A small, basic protein presents a mixed chemical problem: its surface here sets positively charged and polar side chains beside short nonpolar ones and exposed backbone, and a binder must accommodate them together. The target is the large ribosomal subunit protein uL24 from Bacillota, and the binder is a nanobody. Every structure and every conclusion about binding here is computed, not measured.

Target sequence: MAVLHYKKGDEVVVLSGKDKGRHGKIQKVLPKDNAVVIEGINLAKKHAKPTKANPQGGVIDKSLPMDISKVMVICSGCNKPTRIRRDRAVDGALVRICRHCGRTLD

Starting nanobody: QVQLVESGGGLVQAGGSLRLSCAASGITVSKYWMAWYRQDPGKQRALVARITNSGSISYDDSVKGRFTISRDNAKNTVHLQMNSLKPEDTAVYYCNAVDLKSLASYWGQGTQVTVSS

Co-folded model of the target and the binder:
Amino acid sequence: MAVLHYKKGDEVVVLSGKDKGRHGKIQKVLPKDNAVVIEGINLAKKHAKPTKANPQGGVIDKSLPMDISKVMVICSGCNKPTRIRRDRAVDGALVRICRHCGRTLD
Amino acid sequence: QVQLVESGGGLVQAGGSLRLSCAASGITVSKYWMAWYRQDPGKQRALVARITNSGSISYDDSVKGRFTISRDNAKNTVHLQMNSLKPEDTAVYYCNAVDLKSLASYWGQGTQVTVSS
């Protein structure tokens, strides 16, 4: 599942739609929906229910889920959008590697 | 021939400000992903700020609120305004340009920033 290549905090660029060319950090990964939520991207107005932290509620901007086919990770080492190559480190942990420069994305 | 020439570095006291400039030739900065990187002694280059061809901007968390990347298309120049400088900001700062079509990548030779306490 390609969505499992993405993690909270990854910088991604939007490839299509109203936010094409914009970038931001992933706030949440939604494996069941094959989607991610990106800070400041795919905004919609939402009526927030009252909570202890915000007892009045109100109208807020909320970033909605976006299908992973519409995004690509940006490598911080080479500044390029990249597909992810996965490999196992010496200790068996799965690491993600930029296909352009070979720098780890973790 | 593509050239990126950084300027504006120097020695400054903590709390001070510097403005870095990256003058580009052989490319049009508005068509490229432009970035500032910095390299501490003994470490790999690290992203500081990026501005894409669409104008989208991102910053490393350690510089948010203190640094501002900007682009002057008329002068074909990218800037990094660095405020509230800390000794930890001491590094060589590099300008980077990436062409999204060809994935060609260009680097300047760097400018030293030294922040004394």
């Amino acid at each position: 599942m390609a969505v499992l290549h993405y993690k909270k905090g990854d910088e991604v660029v939007v490839l299509s739609g109203k936010d094409k060319g914009r970038h931001g950090k992933i706030q949440k990964v939604l494996p069941k929906d094959n989607a991610v939520v990106i800070e400041g991207i795919n905004l919609a107005k939402k009526h927030a229910k009252p909570t202890k932290a915000n007892p009045q509620g109100g109208v807020i901007d909320k970033s909605l889920p976006m299908d992973i086919s519409k995004v690509m990770v940006i490598c911080s080492g080479c500044n390029k959008p990249t597909r992810i190559r996965r490999d196992r480190a010496v200790d068996g942990a799965l690491v993600r590697i930029c296909r352009h420069c070979g720098r780890t994305l973790d | 021939q593509v050239q990126l020439v950084e300027s504006g570095g120097g020695l400054v006291q903590a709390g001070g400000s510097l403005r870095l400039s990256c003058a580009a030739s052989g490319i049009t900065v508005s068509k490229y992903w432009m970035a500032w990187y910095r390299q501490d002694p003994g470490k790999q280059r690290a992203l500081v700020a990026r501005i894409t061809n669409s104008g989208s901007i991102s910053y490393d968390d350690s510089v948010k609120g203190r640094f501002t990347i900007s682009r002057d298309n008329a002068k074909n120049t990218v800037h990094l305004q660095m405020n509230s400088l800390k000794p930890e900001d001491t590094a060589v700062y590099y300008c980077n340009a990436v062409d999204l079509k060809s994935l060609a990548s260009y680097w300047g030779q760097g400018t030293q920033v030294t922040v004394s306490s």

Numbering runs sequentially along each chain, not by an antibody scheme. In the starting model, the binder's CDR2 lies against target His23, and its CDR1 residue Trp33 covers target Val13, Ile74 and Pro81. CDR3 and framework Tyr37 meet the target loop running from Cys75 to Pro81. Each mutant is made from the running best and compared with it.

V98Y is predicted to reduce affinity. Binder Val98, in CDR3, packs against target Asn79 and Lys80, whereas the tyrosine mutant has no reliable docked pose. A large ring may not fit where the compact valine meets this loop.

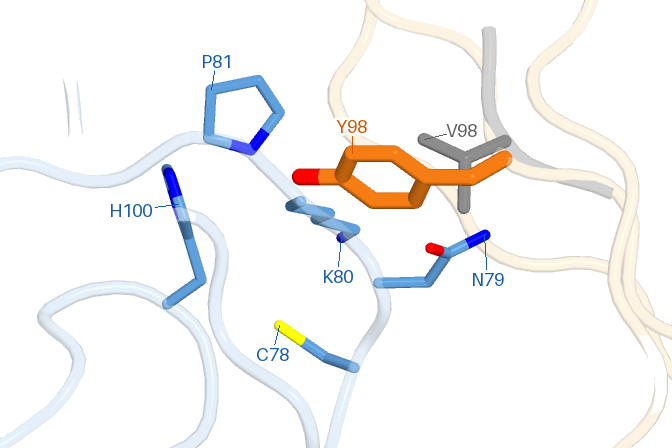
V98Y overlaid on the earlier pose near target Asn79, Lys80 and Pro81, with the old side chain gray, the new one orange and target residues blue. Only one of the repeated predictions is pictured each time, with dashes for its possible hydrogen bonds; a bond that most other predictions lack is treated as absent in the text.

M34Q+I57A probably makes no real difference to predicted affinity. Binder Met34 in CDR1 only grazes target Asn79, and Ile57 in CDR2 only grazes target His23, so little direct contact is at stake. The mutant's placement is uncertain, however, and it is not carried forward.

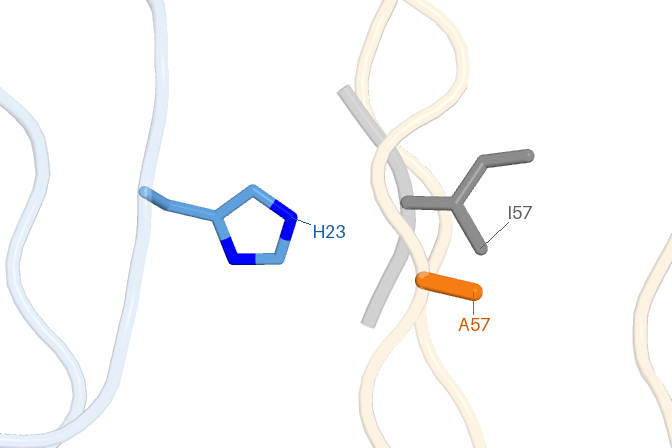
I57A beside target His23.

S56G+S58I weakens modelled binding. Both CDR2 serines hydrogen-bond to target His23 and pack against it. Neither glycine nor isoleucine has a hydroxyl, and the mutant does not dock convincingly. Lost polar contacts are a plausible cause, although the swaps cannot be separated.

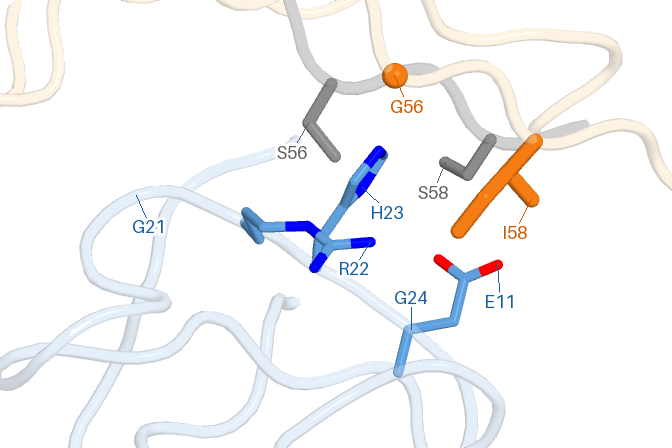
S56G+S58I near target Glu11, Arg22 and His23.

The predicted outcome for I57T+L103H is a loss of affinity. Binder Ile57 is peripheral, but Leu103 in CDR3 packs on target Lys80 and hydrogen-bonds to it through the backbone. With no dependable pose for the mutant, the better-connected leucine is the likelier source of the loss, though this is unproven.

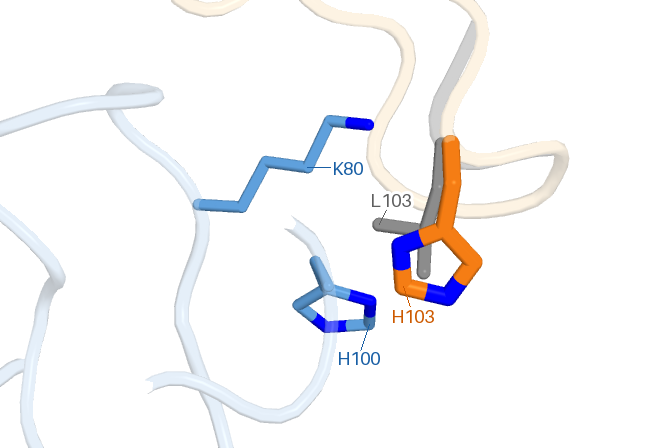
L103H beside target Lys80 and His100.

One would expect T52H+S56V to bind more weakly than the running best. In CDR2, Thr52 packs on target His23 while Ser56 hydrogen-bonds to its ring and backbone. The mutant adds bulk, removes the hydroxyls and finds no settled orientation, perhaps because the space around the target histidine is tight.

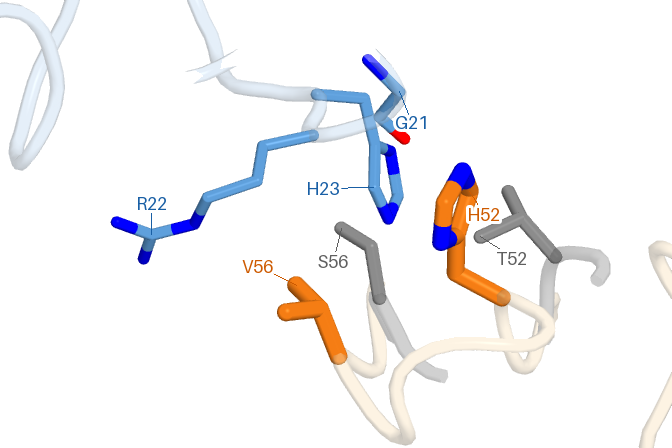
T52H+S56V near target Gly21, Arg22 and His23.

S56T is an affinity-reducing swap in the model. Threonine retains the hydroxyl that binder Ser56 offers to target His23, yet the predicted complex becomes uncertain. A hydroxyl alone is evidently insufficient, and branching close to the backbone may disturb the CDR2 turn.

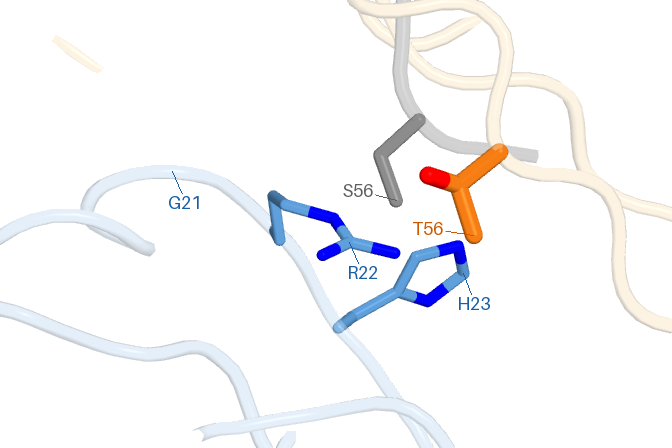
S56T beside target Gly21, Arg22 and His23.

The prediction for S58D is a probable loss in affinity. Binder Ser58 hydrogen-bonds to target His23 through both side chain and backbone, and the aspartate mutant has no trustworthy pose. Although the target is basic overall, its Glu11 lies nearby and may repel a carboxylate.

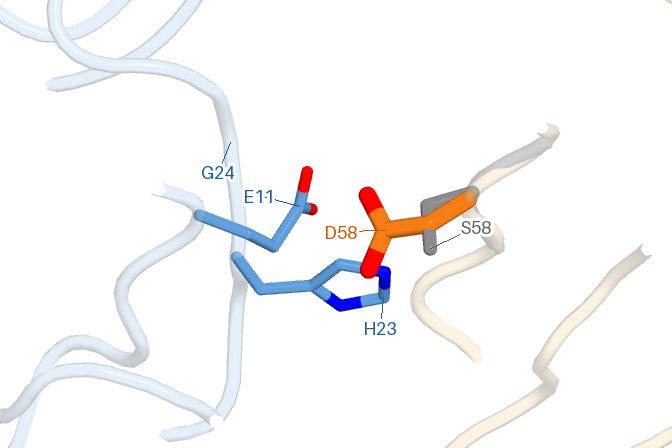
S58D overlaid on the earlier pose near target Glu11, His23 and Gly24.

L103R is computed to weaken binding. The swap replaces the CDR3 leucine that rests on target Lys80 with a long, positively charged side chain, and no clear binding mode remains. Repulsion from the lysine and loss of nonpolar packing could both contribute.

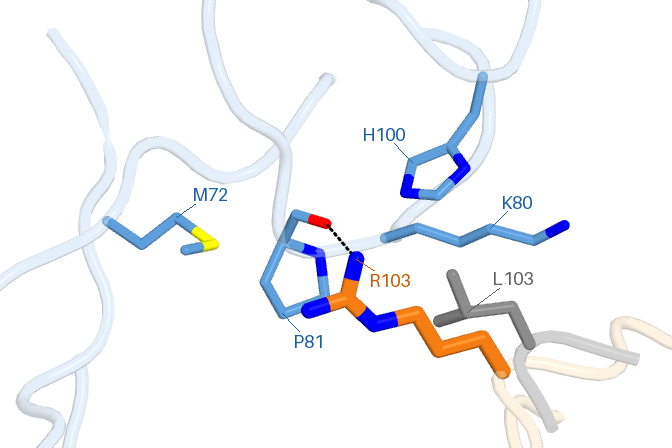
L103R near target Lys80, Pro81 and His100.

For T52S+S56D, the predicted outcome is a large gain of affinity, and this mutant becomes the running best. Binder Ser52 packs on target His23 as threonine did. Asp56 keeps the hydrogen bond to the His23 backbone, gives up the one to its ring, and gains packing and a salt bridge with target Arg22.

The neighboring contacts also shift. Binder Trp33 now packs on and hydrogen-bonds to target His23, and the Tyr59 backbone bonds to target Lys25. Binder Ser54 loses its bond to target Gly21, and Ser58 withdraws from His23. The new charge pair is an attractive explanation, but neither swap is tested alone.

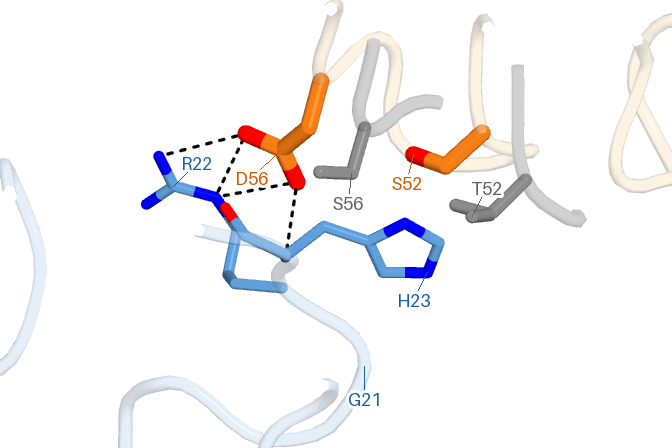
T52S+S56D beside target Gly21, Arg22 and His23.

S52F+D56Y would be expected to bind far more weakly than the running best. Binder Phe52 reaches target Ile74 as well as His23, but Tyr56 retains only packing on His23. The salt bridge to target Arg22 disappears, as do the hydrogen bonds from binder Asp56 and Tyr59. Added aromatic surface apparently cannot replace these polar contacts.

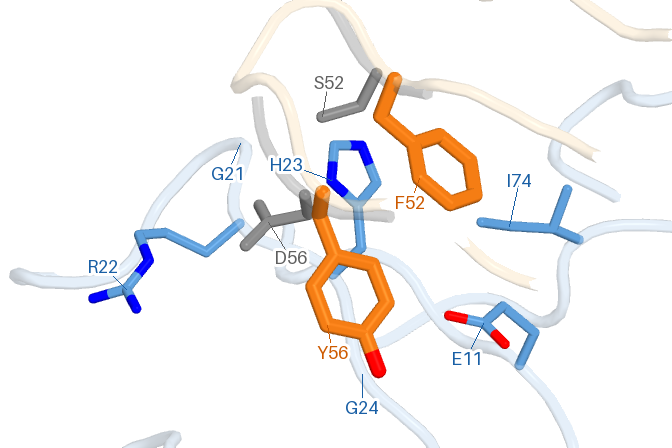
S52F+D56Y near target Arg22, His23 and Ile74.

In the modelled complex, L103E is a strongly affinity-reducing swap. In the running best, binder Leu103 packs on target Pro81 and makes a backbone hydrogen bond to Lys80. Glutamate merely brushes target Lys80 and His100, forming no salt bridge. Binder Trp33 also loses its bond to target His23, and Arg50 its packing on target Ile74. Since both charges fare poorly at this position, nonpolar fit seems to be what matters.

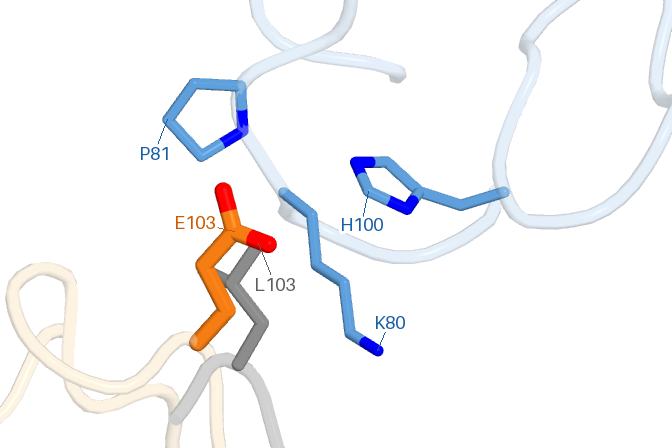
L103E near target Lys80, Pro81 and His100.

D56S+D99N probably costs affinity, according to the prediction. The restored binder Ser56 makes only glancing contact with target His23 and none with Arg22. The hydrogen bonds from binder Trp33 and Tyr59 are lost, although Leu100 gains packing on target Pro81. CDR3 position 99 has no steady target contact in either form, which points to the missing Asp56 without isolating it.

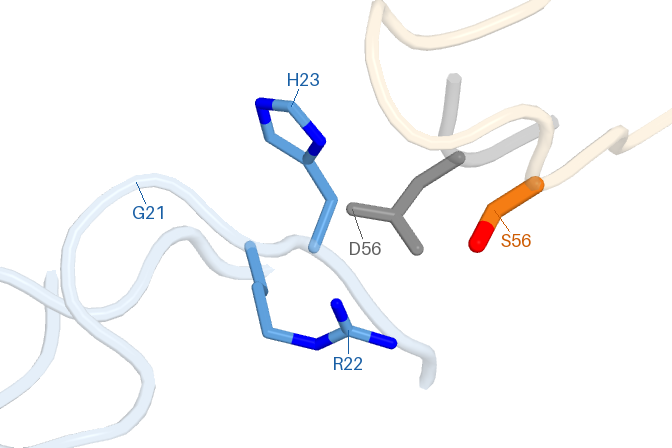
D56S beside target Gly21, Arg22 and His23.

D56S+S58K greatly weakens predicted binding. It removes the salt bridge to target Arg22 and puts a lysine where binder Ser58 lightly touches target Glu11 and Lys25. No reliable pose results. The lysine could in principle pair with Glu11, but crowding or repulsion from Lys25 may add to the cost of losing the aspartate.

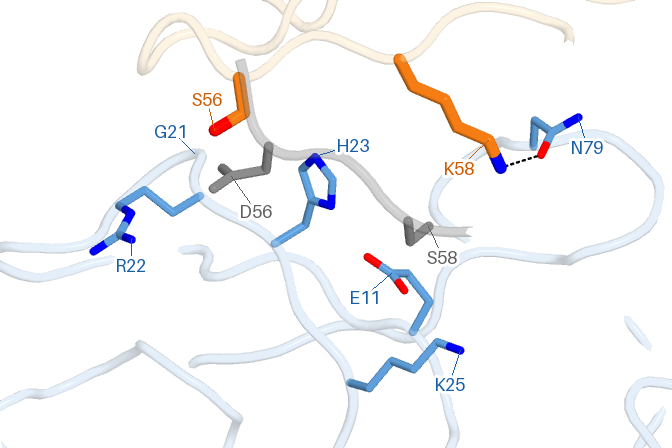
D56S+S58K near target Glu11, Arg22, His23 and Lys25.

The computed outcome for D56Y is a large loss of affinity. Binder Asp56 engages both target Arg22 and the His23 backbone, while the tyrosine mutant cannot be placed with confidence. This single swap shows that tyrosine is unfavorable even without Phe52, and it supports a need for a short, acidic side chain.

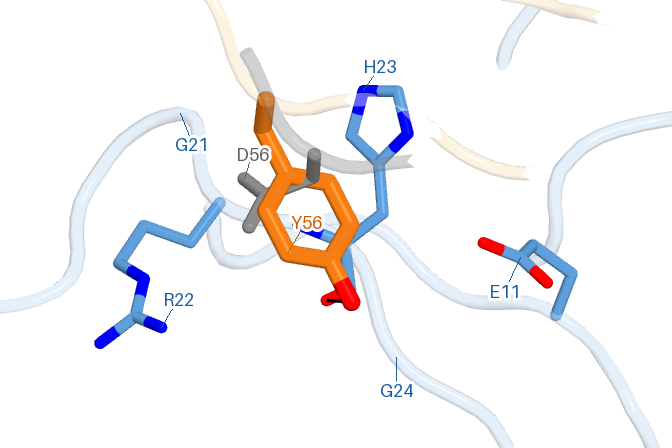
D56Y beside target Gly21, Arg22 and His23.

One would expect S105W to bind much more weakly than the running best. Binder Ser105, at the end of CDR3, has only marginal contact with target Lys80, yet the mutant lacks a convincing pose. The contacts do not explain so large an effect, though the indole may crowd the target loop or distort CDR3.

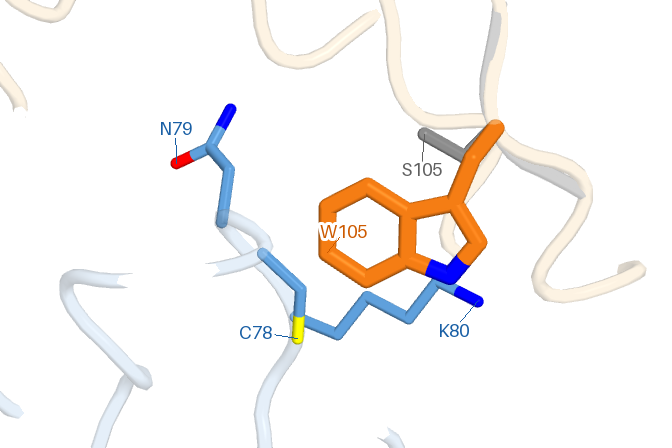
S105W overlaid on the earlier pose near target Cys78, Asn79 and Lys80.

W33L+K101R is predicted to enhance affinity and becomes the running best. Binder Trp33 spans target Val13, His23, Ile74 and Pro81. The smaller Leu33 keeps only Ile74 among these, but adds packing and a backbone hydrogen bond to target Asn79. Binder Leu100 gains contact with target Pro81, while Ser52 loses contact with His23.

CDR3 position 101 has no steady contact as either lysine or arginine. A closer fit to the target loop around Leu33 is therefore plausible, but the gain belongs to the pair.

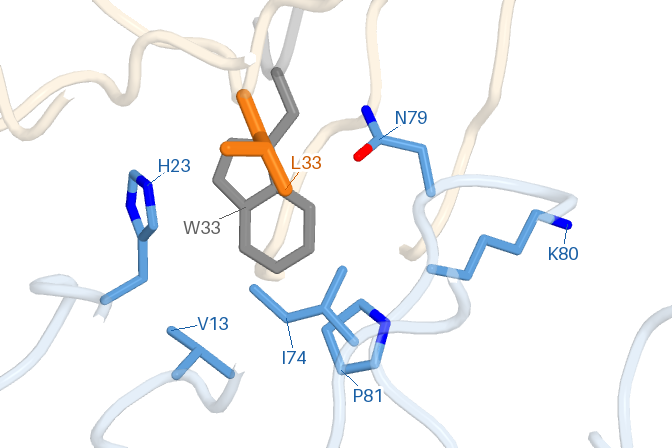
W33L among target Val13, His23, Ile74, Asn79 and Pro81.

For R50T, the model indicates a probable large loss in affinity. Binder Arg50, at the start of CDR2, forms a salt bridge with target Glu11, packs on Ile74, and hydrogen-bonds to Asn79 and the Cys75 backbone. The mutant has no well-defined pose, presumably because threonine lacks the reach and charge to link the target's strands and loop.

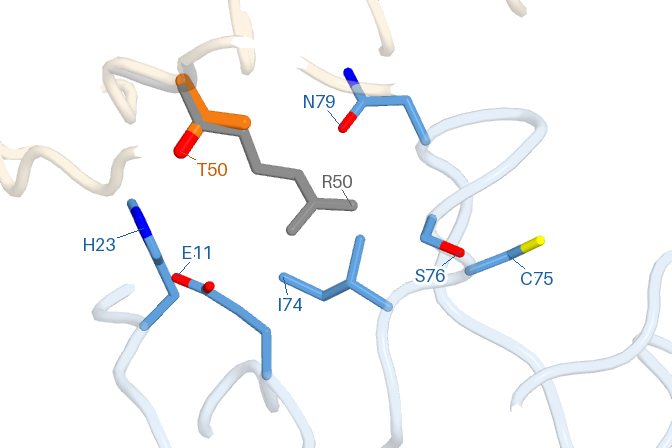
R50T overlaid on the earlier pose near target Glu11, Ile74, Cys75 and Asn79.

L100M strengthens predicted binding and is carried forward. Binder Leu100 in CDR3 packs on target Pro81, and methionine keeps that contact while extending to target Val13. Binder Leu33 and Ser52 both pick up packing on target His23, although framework Asp61 loses its salt bridge to target Lys25. The longer, flexible side chain appears to cover nonpolar surface that Trp33 once occupied.

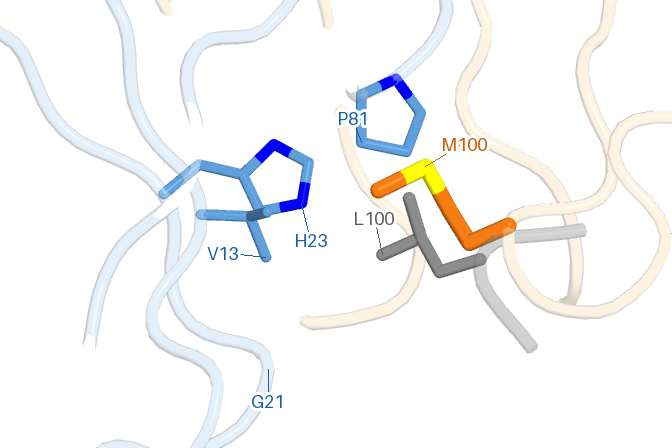
L100M near target Val13, His23 and Pro81.

The predicted outcome for S52D is a loss of affinity. Where binder Ser52 simply packs on target His23, aspartate hydrogen-bonds to its ring and backbone and also packs on target Arg22. Binder Arg50, Ser54 and Ser58 gain contacts too. However, Asp56 loses its packing and hydrogen bond to His23, and Leu33 loses its packing there. The neighboring carboxylates may compete for the same site, so that new contacts displace more useful ones.

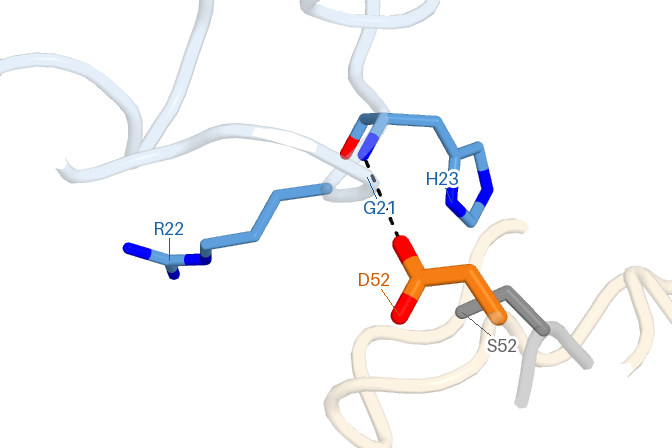
S52D beside target Gly21, Arg22 and His23.

The best design overall carries W33L+T52S+S56D+L100M+K101R. Its predicted binding is far better than that of the starting nanobody, and its interface is modelled with confidence.

Final nanobody: QVQLVESGGGLVQAGGSLRLSCAASGITVSKYLMAWYRQDPGKQRALVARISNSGDISYDDSVKGRFTISRDNAKNTVHLQMNSLKPEDTAVYYCNAVDMRSLASYWGQGTQVTVSS

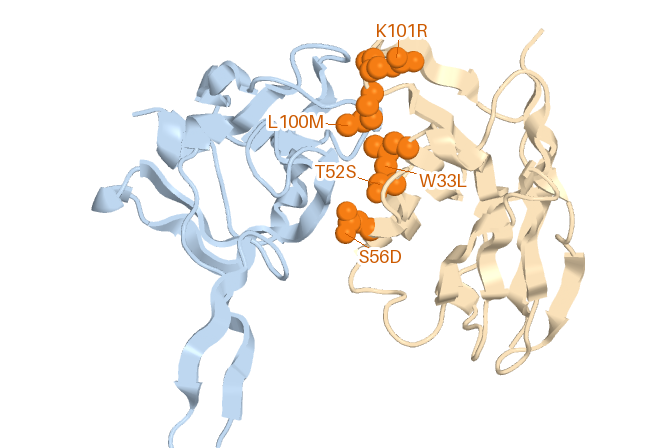
The whole final complex, with the target pale blue, the binder pale orange and the side chains that differ from the start as orange spheres.

The predictions favor a binder that matches this target's charges locally. A short acidic side chain at binder position 56 serves target Arg22 and the His23 backbone, while a long basic one at position 50 reaches target Glu11 and the Cys75 to Asn79 stretch. Small, neutral serines suit binder positions 52 and 58, beside target His23 and Glu11. Binder Tyr37 and Asn96 hydrogen-bond to the target loop, and the Arg45 backbone to target Arg103, although none of these is varied.

For the remaining surface, the predictions favor aliphatic side chains on the binder: leucine at 33 against target Ile74 and Asn79 (tested only with Arg101), valine at 98 against Asn79 and Lys80, methionine at 100 across Val13 and Pro81, and leucine at 103 against Pro81. They disfavor large aromatics at 56, 98 and 105, either charge at 103, a shortened side chain at 50, and additional carboxylates at 52 or 58.